Student: The target is bacterial 6,7-dimethyl-8-ribityllumazine synthase: MYRFAIIASEYNSVIMDRLIAGARRALKDQKHVNLIRVPGSFEIPMAVKHAALSKKYDGIVALGCVLRGETLHFEYISRAVSDGLQRVALETGIPVGFGVLTVDTVEQAMERSGESGNKGFEAAMAASQMINVLREI

The starting antibody Fv, with heavy (HC) and light (LC) chains each numbered sequentially, is: VH: QVQLVQSGAEVKKPGASVKVSCKAFGYTFTDYFMHWVRQAPGQGLEWVGWIYADDGATNYAQKFQGRVTMTRDTSISTAYMELSRLRSDDTAVYYCARISGDEVGFNIWGQGTMVTVSS VL: DIQMTQSPSSVSASVGDRVTIACRASESVNVWLNWYQQRPGKAPQLLIYAASKLASGVPSRFSGSGSGTDFTLTINSLQPEDFATYYCQQVLKLPWTFGGGTKLEIK

The two are predicted to dock like this:
Amino acid sequence: MYRFAIIASEYNSVIMDRLIAGARRALKDQKHVNLIRVPGSFEIPMAVKHAALSKKYDGIVALGCVLRGETLHFEYISRAVSDGLQRVALETGIPVGFGVLTVDTVEQAMERSGESGNKGFEAAMAASQMINVLREI
Amino acid sequence: QVQLVQSGAEVKKPGASVKVSCKAFGYTFTDYFMHWVRQAPGQGLEWVGWIYADDGATNYAQKFQGRVTMTRDTSISTAYMELSRLRSDDTAVYYCARISGDEVGFNIWGQGTMVTVSS
Amino acid sequence: DIQMTQSPSSVSASVGDRVTIACRASESVNVWLNWYQQRPGKAPQLLIYAASKLASGVPSRFSGSGSGTDFTLTINSLQPEDFATYYCQQVLKLPWTFGGGTKLEIK
Repeated sequence: MYRFAIIASEYNSVIMDRLIAGARRALKDQKHVNLIRVPGSFEIPMAVKHAALSKKYDGIVALGCVLRGETLHFEYISRAVSDGLQRVALETGIPVGFGVLTVDTVEQAMERSGESGNKGFEAAMAASQMINVLREI
Repeated sequence: QVQLVQSGAEVKKPGASVKVSCKAFGYTFTDYFMHWVRQAPGQGLEWVGWIYADDGATNYAQKFQGRVTMTRDTSISTAYMELSRLRSDDTAVYYCARISGDEVGFNIWGQGTMVTVSS
Repeated sequence: DIQMTQSPSSVSASVGDRVTIACRASESVNVWLNWYQQRPGKAPQLLIYAASKLASGVPSRFSGSGSGTDFTLTINSLQPEDFATYYCQQVLKLPWTFGGGTKLEIK
């Protein structure tokens, strides 16, 4: 049983609530789950780094939604977020589950935040599994 | 059948508190958010906040921060909303509601609880 | 907070008419706009989600359109059960906010 932070953006909140619910479902048997909100997906890596360095968590779940057409820099934002999250995980040794949606359409966002195929659920499961994998190495 | 059943109407004096209940049927209560929405007589709808039934995490509209407390009892699948320091403009029907399935809107509603704050 | 403004506040129409209701957001809500129907003494019921998608069980005479800040609910060929109050709601960011409502009355 492990301690987790869920770092979730506020923007696109109807999708974000679905991703958070999926992540909480995956972590329902864990000791401690702390939800931390940030304004948008670009802010996620900084909050994840702060959580990782705090030594309060065994794993982190990063949740966000970047929808094409929200910004002229969709691909830059998407890459900056994913690169930032990978860097924090490698630098700190804390597993970071990646549940930041980078989608072209509302339909894709809905599909990836449903009861099945929920990327928030999958990200939380991956973070939990990675803690065990790292302990066995 | 998914259903939300709320407690009965309340009459309160200014300065008092009220606690409204919402009992859930037909689904796994702990897997979902419960939202609260109010409607003053003859007026529109106003979102009050949500509670996540599993761990009790909450989010309140700033207007209600400091006066509203949302709780739940998972053993009886019931959510609660308590509003304190009542005033006459808190007179409203209070609804619990949730989002079900892939329809990203409130598609399951309780029947509403009328709260009257009379001077 | 995102302000939602509906117009008109009320409309009188006859069975068989086509009615259009507008909703304007104070800032872009993309497509995260819902429409609800509320009959007197009843809880609201979801009609449209994501600006244009019909909720389960909603007749095809209802349609929604728009994105960004300007949205429209259209009811084609009004039926007697359609005389109710209609609300828009944004679900882009918390607090989720509703329009002031449009009451549809029989002429």

Tutor: All the structures and outcomes here are computed predictions, untested by experiment.

Student: LC Leu92 packs against target Tyr11 and makes backbone hydrogen bonds with Asn12 and Ser13. LC Trp96 hydrogen-bonds to target Ser13 and rests on Val14. True or false: the LC L92I plus LC W96L mutant is predicted to bind less tightly than the start.

Tutor: True, far less tightly. No reliable pose emerges. Losing the indole's bulk and hydrogen bond is a plausible cause, though the two substitutions aren't separated.

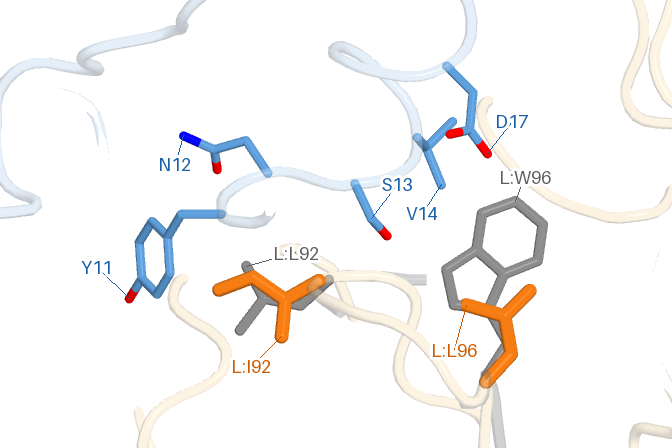
LC L92I and W96L beside target Tyr11 to Val14, with old side chains gray, new ones orange and target residues blue. In every panel, a dashed line is a polar contact in that particular model; some don't hold up in repeat predictions, and the text doesn't count them.

Student: HC Tyr32 hydrogen-bonds to target Glu115. Does HC Y32R improve predicted binding, or is it a liability?

Tutor: It's a severe liability, leaving the pose uncertain. Arginine complements glutamate in charge, but may not fit where the ring sits.

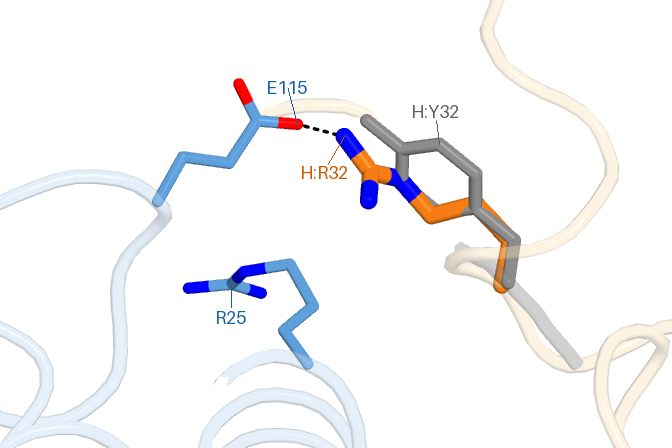
HC Y32R with target Arg25 and Glu115.

Student: LC Asn30 grazes target Leu67 and Glu70, while LC Trp32 hydrogen-bonds to target Asn12 and covers Val14, Ile15 and Val106. What are LC N30K and LC W32M together likely to do to binding?

Tutor: Likely diminish it greatly. The antibody can't be placed with confidence. Methionine probably cannot replace that hydrogen bond or broad cover, although the lysine may contribute.

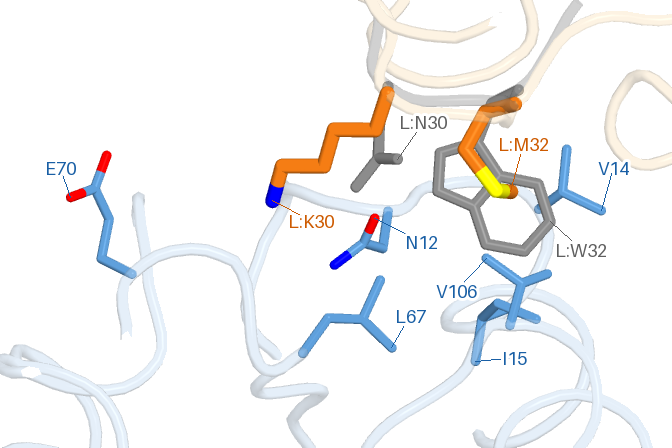
LC W32M and N30K with target Asn12, Val14, Ile15, Leu67, Glu70 and Val106.

Student: LC Leu94, in CDR-L3, only brushes target Ser13. Does LC L94K leave binding intact?

Tutor: Yes, and it greatly improves predicted binding. The lysine forms a salt bridge with target Asp17, which apparently outweighs its proximity to target Arg37 and the loss of LC Tyr49's contact with target Met110. This becomes the best design so far.

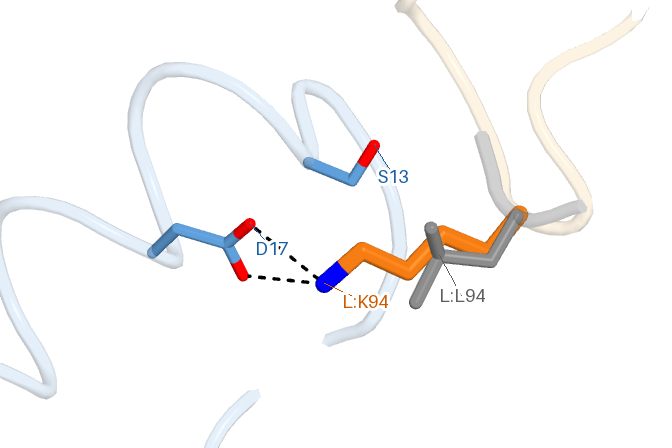
LC L94K with target Ser13 and Asp17.

Student: In that design, LC Trp96 still meets target Ser13 and Val14. Is LC W96N likely to harm binding?

Tutor: Yes, likely very harmful. There is no dependable pose. Asparagine can hydrogen-bond, but presumably lacks the reach and nonpolar surface of tryptophan.

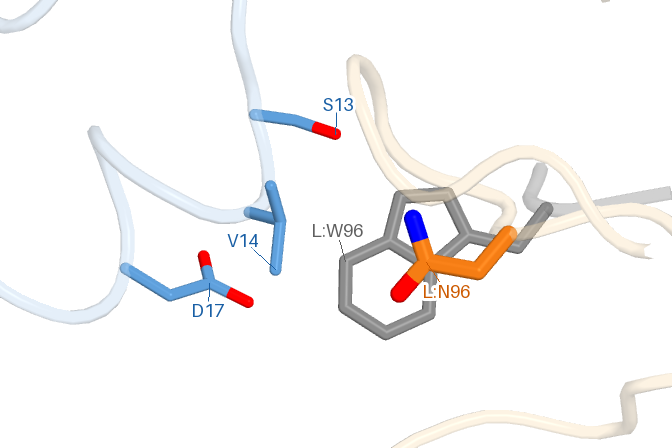
LC W96N laid onto the earlier design's pose, with target Ser13, Val14 and Asp17.

Student: HC Tyr52 lies against target Ala21 and Arg24, and HC Ile99 skims target Val14. True or false: HC Y52R with HC I99Y is predicted to bind less tightly than the best design so far.

Tutor: True, by a wide margin. The pose changes: HC Arg52 pairs with target Asp104 but presses against the like-charged Arg68, and HC Tyr99 hardly reaches target Arg68 and Val106. Either substitution might upset the original fit.

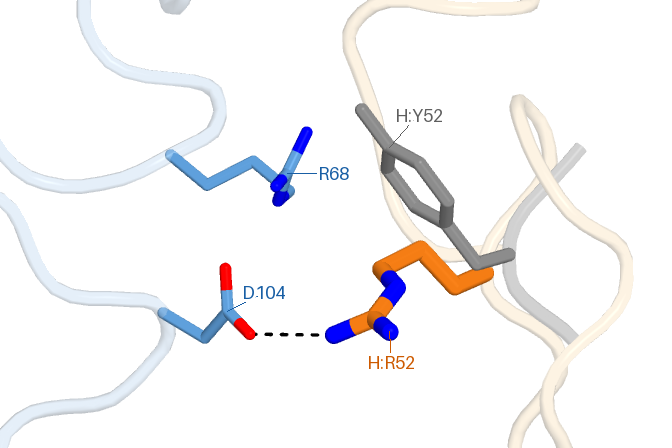
HC Y52R with target Arg68 and Asp104, the old binder laid onto the new pose.

Student: Take HC Tyr52 again, along with LC Leu92, which lies along target Tyr11 to Ser13. Does HC Y52V plus LC L92K improve predicted binding, or is it a liability?

Tutor: It's a liability. LC Lys92 keeps the backbone bonds and adds packing against target Asn12, but HC Val52 only grazes target Arg24, and HC Asp55 stops packing there. Either thinner packing or the added charge could be responsible.

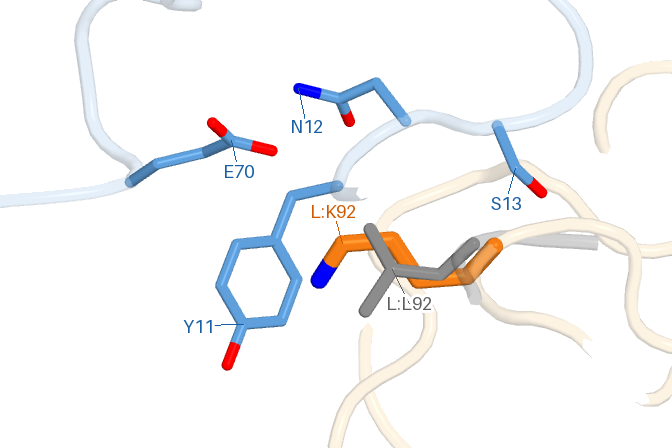
LC L92K with target Tyr11, Asn12, Ser13 and Glu70.

Student: HC His35 makes faint contact with target Asp17. What's HC H35R likely to do to binding?

Tutor: Likely diminish it sharply. Arginine gains a salt bridge to Asp17, but HC Tyr52 and HC Asp55 lose their packing against target Ala21 and Arg24, respectively. With LC Lys94 already serving that aspartate, a second long cation may crowd the site.

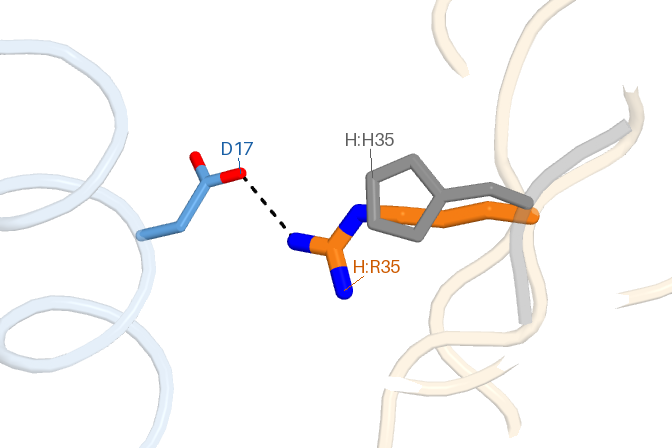
HC H35R with target Asp17.

Student: LC Asn30 sits at the fringe of target Leu67 and Glu70. Does LC N30H leave binding intact?

Tutor: Yes, predicted binding is essentially untouched. Histidine settles against target Glu70, evidently for little gain, and isn't kept.

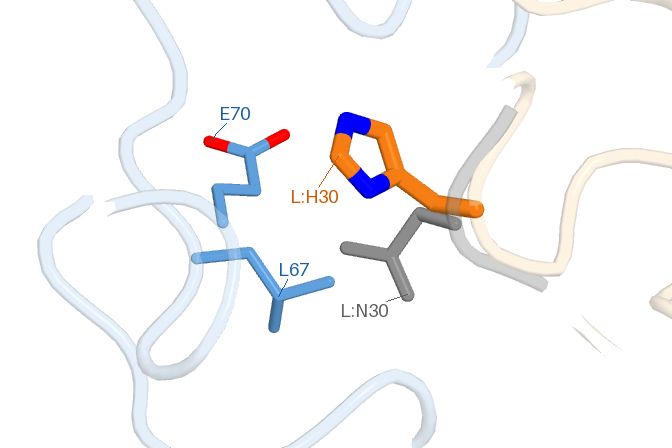
LC N30H with target Leu67 and Glu70.

Student: Is HC Y52D, removing the ring that meets target Ala21 and Arg24, likely to harm binding?

Tutor: No, likely neutral. Aspartate only brushes Arg24, so the ring seems dispensable, or perhaps charge attraction offsets its loss. The tyrosine stays.

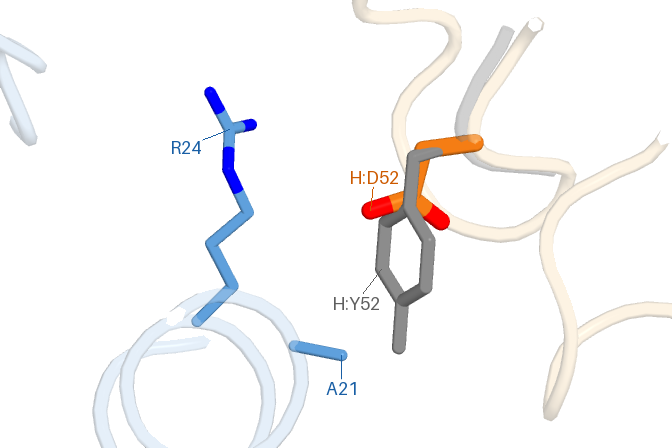
HC Y52D with target Ala21 and Arg24.

Student: LC Trp32 bonds to target Asn12 and covers Val14, Ile15, Leu67 and Val106. LC Val91 touches target Val14 and makes backbone bonds to it and Ser13. True or false: LC W32R with LC V91T is predicted to bind less tightly than the best design so far.

Tutor: False; modelled binding is roughly equal, and neither is kept. LC Thr91 still touches target Val14 but loses the backbone bonds, and HC Tyr32 loses its bond to target Glu115. The arginine may compensate by preserving the hydrogen bond to target Asn12 and adding a salt bridge to Glu70.

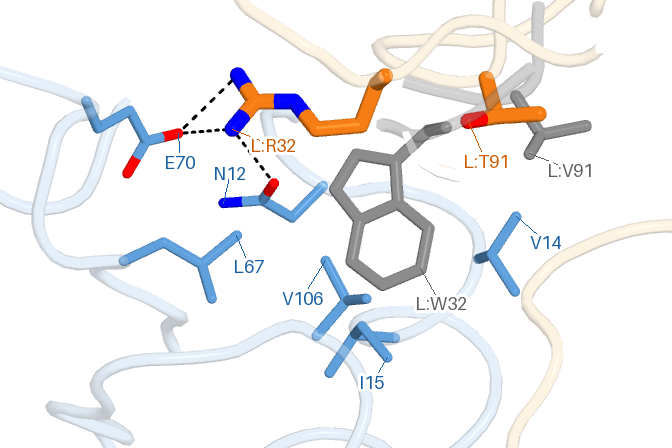
LC W32R and V91T with target Asn12, Val14, Leu67 and Glu70.

Student: LC Glu27 scarcely reaches target Tyr11, and LC Val91 holds target Ser13 and Val14. Does LC E27L plus LC V91S improve predicted binding, or is it a liability?

Tutor: Neither; it's neutral and isn't adopted. Leucine finds no lasting contact, while serine keeps all of valine's, suggesting that LC position 91 tolerates different small side chains.

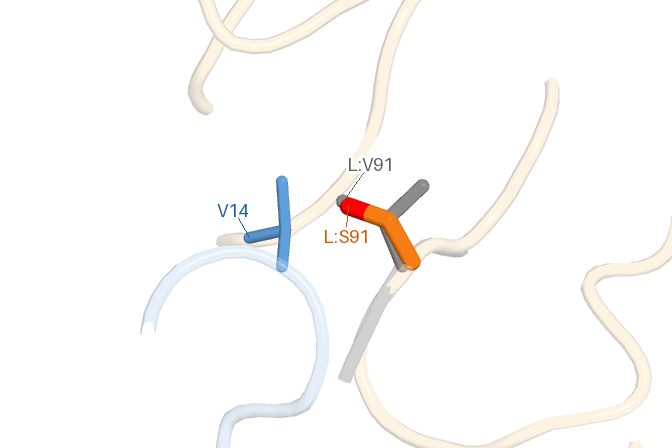
LC V91S with target Val14.

Student: HC Glu103, in CDR-H3, has no stable contact with the target. What's HC E103S likely to do to binding?

Tutor: Likely enhance it. The serine's backbone bonds to target Arg18, taking over from HC Gly101, and HC Trp50 gains packing and a hydrogen bond with target Asp17, though packing at Arg24 is lost. A smaller, uncharged residue may let the loop settle better. This is now the best design so far.

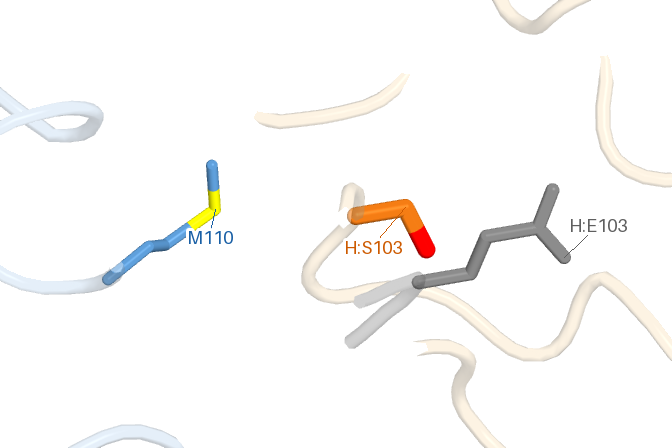
HC E103S with target Met110.

Student: On that background, does LC W96V, replacing the indole against target Ser13 and Val14, leave binding intact?

Tutor: No, it impairs predicted binding. Valine makes no persistent contact, and target Val14 loses both LC Trp32's packing and LC Val91's backbone bond. The large ring probably supports its neighbors' contacts too.

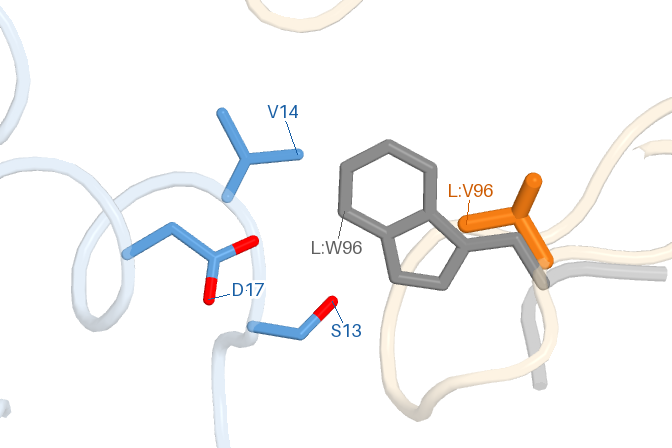
LC W96V with target Ser13, Val14 and Asp17.

Student: HC Gly101 now just grazes target Arg18, and LC Leu92 still lines target Tyr11 to Ser13. Is HC G101E with LC L92N likely to harm binding?

Tutor: No, likely beneficial. The glutamate packs against target Gly114 and Glu115 and hydrogen-bonds to the latter's backbone, despite their like charges. The asparagine gives up target Tyr11, keeps the backbone bonds and adds a hydrogen bond to target Asn12's backbone. Either new bond could explain the gain, and both substitutions carry forward.

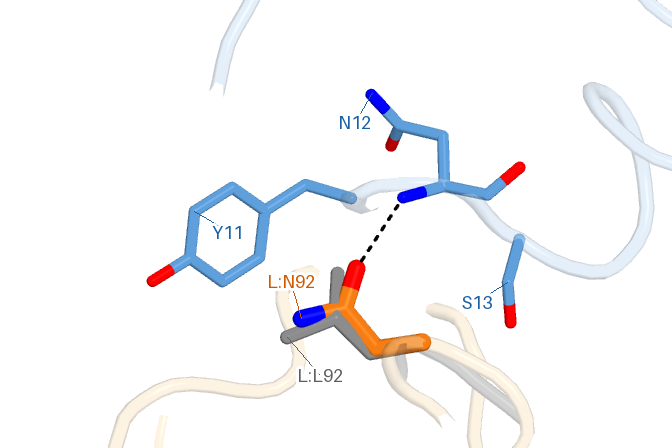
LC L92N with target Tyr11, Asn12 and Ser13.

Student: HC Ala57 lightly touches target Arg24. True or false: the HC A57T mutant is predicted to bind less tightly than the best design so far.

Tutor: False; expected binding is roughly equal. Threonine packs against Arg24, but HC Asp55 loses its salt bridge there, so the effects may cancel. Alanine stays.

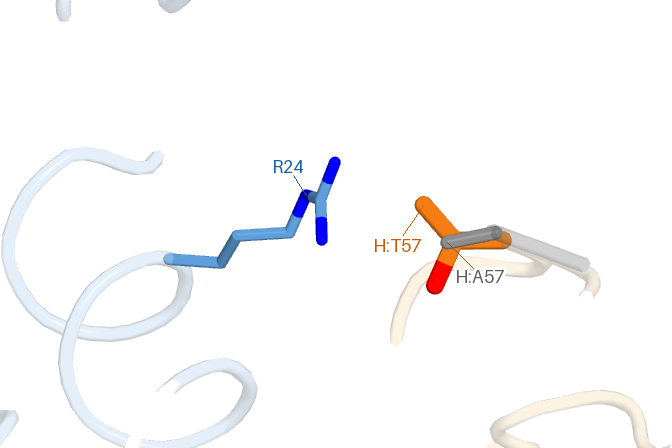
HC A57T with target Arg24.

Student: HC Val104 rests on target Val14 and Met110. Does HC V104P improve predicted binding, or is it a liability?

Tutor: Neither; it's neutral. Proline keeps both contacts and adds target Val106, so either compact nonpolar residue seems adequate. Valine stays.

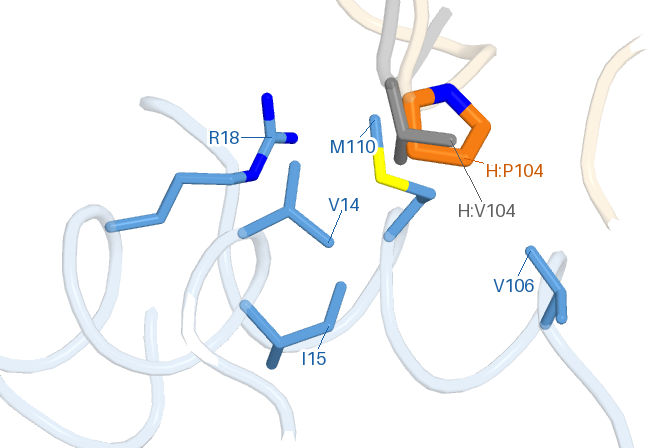
HC V104P with target Val14, Val106 and Met110.

Student: Which design comes out best overall?

Tutor: The one carrying LC L94K, HC E103S, HC G101E and LC L92N, predicted to bind far better than the start, in a confident pose: VH: QVQLVQSGAEVKKPGASVKVSCKAFGYTFTDYFMHWVRQAPGQGLEWVGWIYADDGATNYAQKFQGRVTMTRDTSISTAYMELSRLRSDDTAVYYCARISEDSVGFNIWGQGTMVTVSS VL: DIQMTQSPSSVSASVGDRVTIACRASESVNVWLNWYQQRPGKAPQLLIYAASKLASGVPSRFSGSGSGTDFTLTINSLQPEDFATYYCQQVNKKPWTFGGGTKLEIK

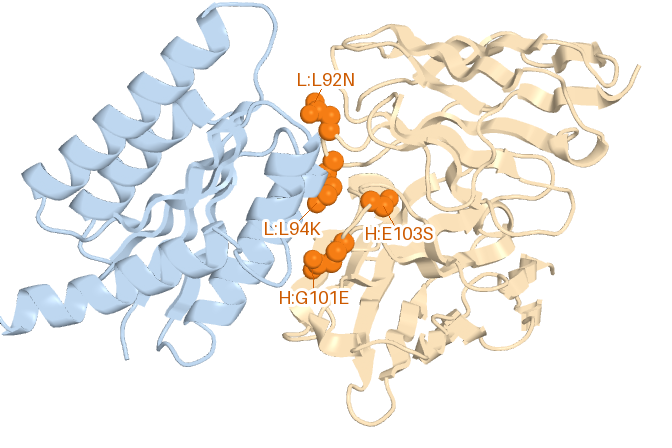
The whole final complex, target pale blue and binder pale orange, with side chains that differ from the start as orange spheres.

Student: So what does this target want from a binder?

Tutor: The predictions favor a grip on target Asn12, Ser13 and Val14, with backbone hydrogen bonds from LC positions 91 to 93 and tryptophan at LC 96. LC 32 seems to need a large hydrogen-bond donor: tryptophan, or arginine when accompanied by LC Thr91. A compact nonpolar residue suits HC 104.

Around that core, they favor lysine at LC 94 for target Asp17, a small neutral serine at HC 103, and HC Glu101 together with LC Asn92, both bonding to the target's backbone. Salt bridges from HC Asp55 to target Arg24 and LC Lys53 to target Glu107 persist.

They argue against shrinking LC Trp96 or putting arginine at HC 32 or HC 35. An opposite charge nearby appears to help only when the new side chain also fits.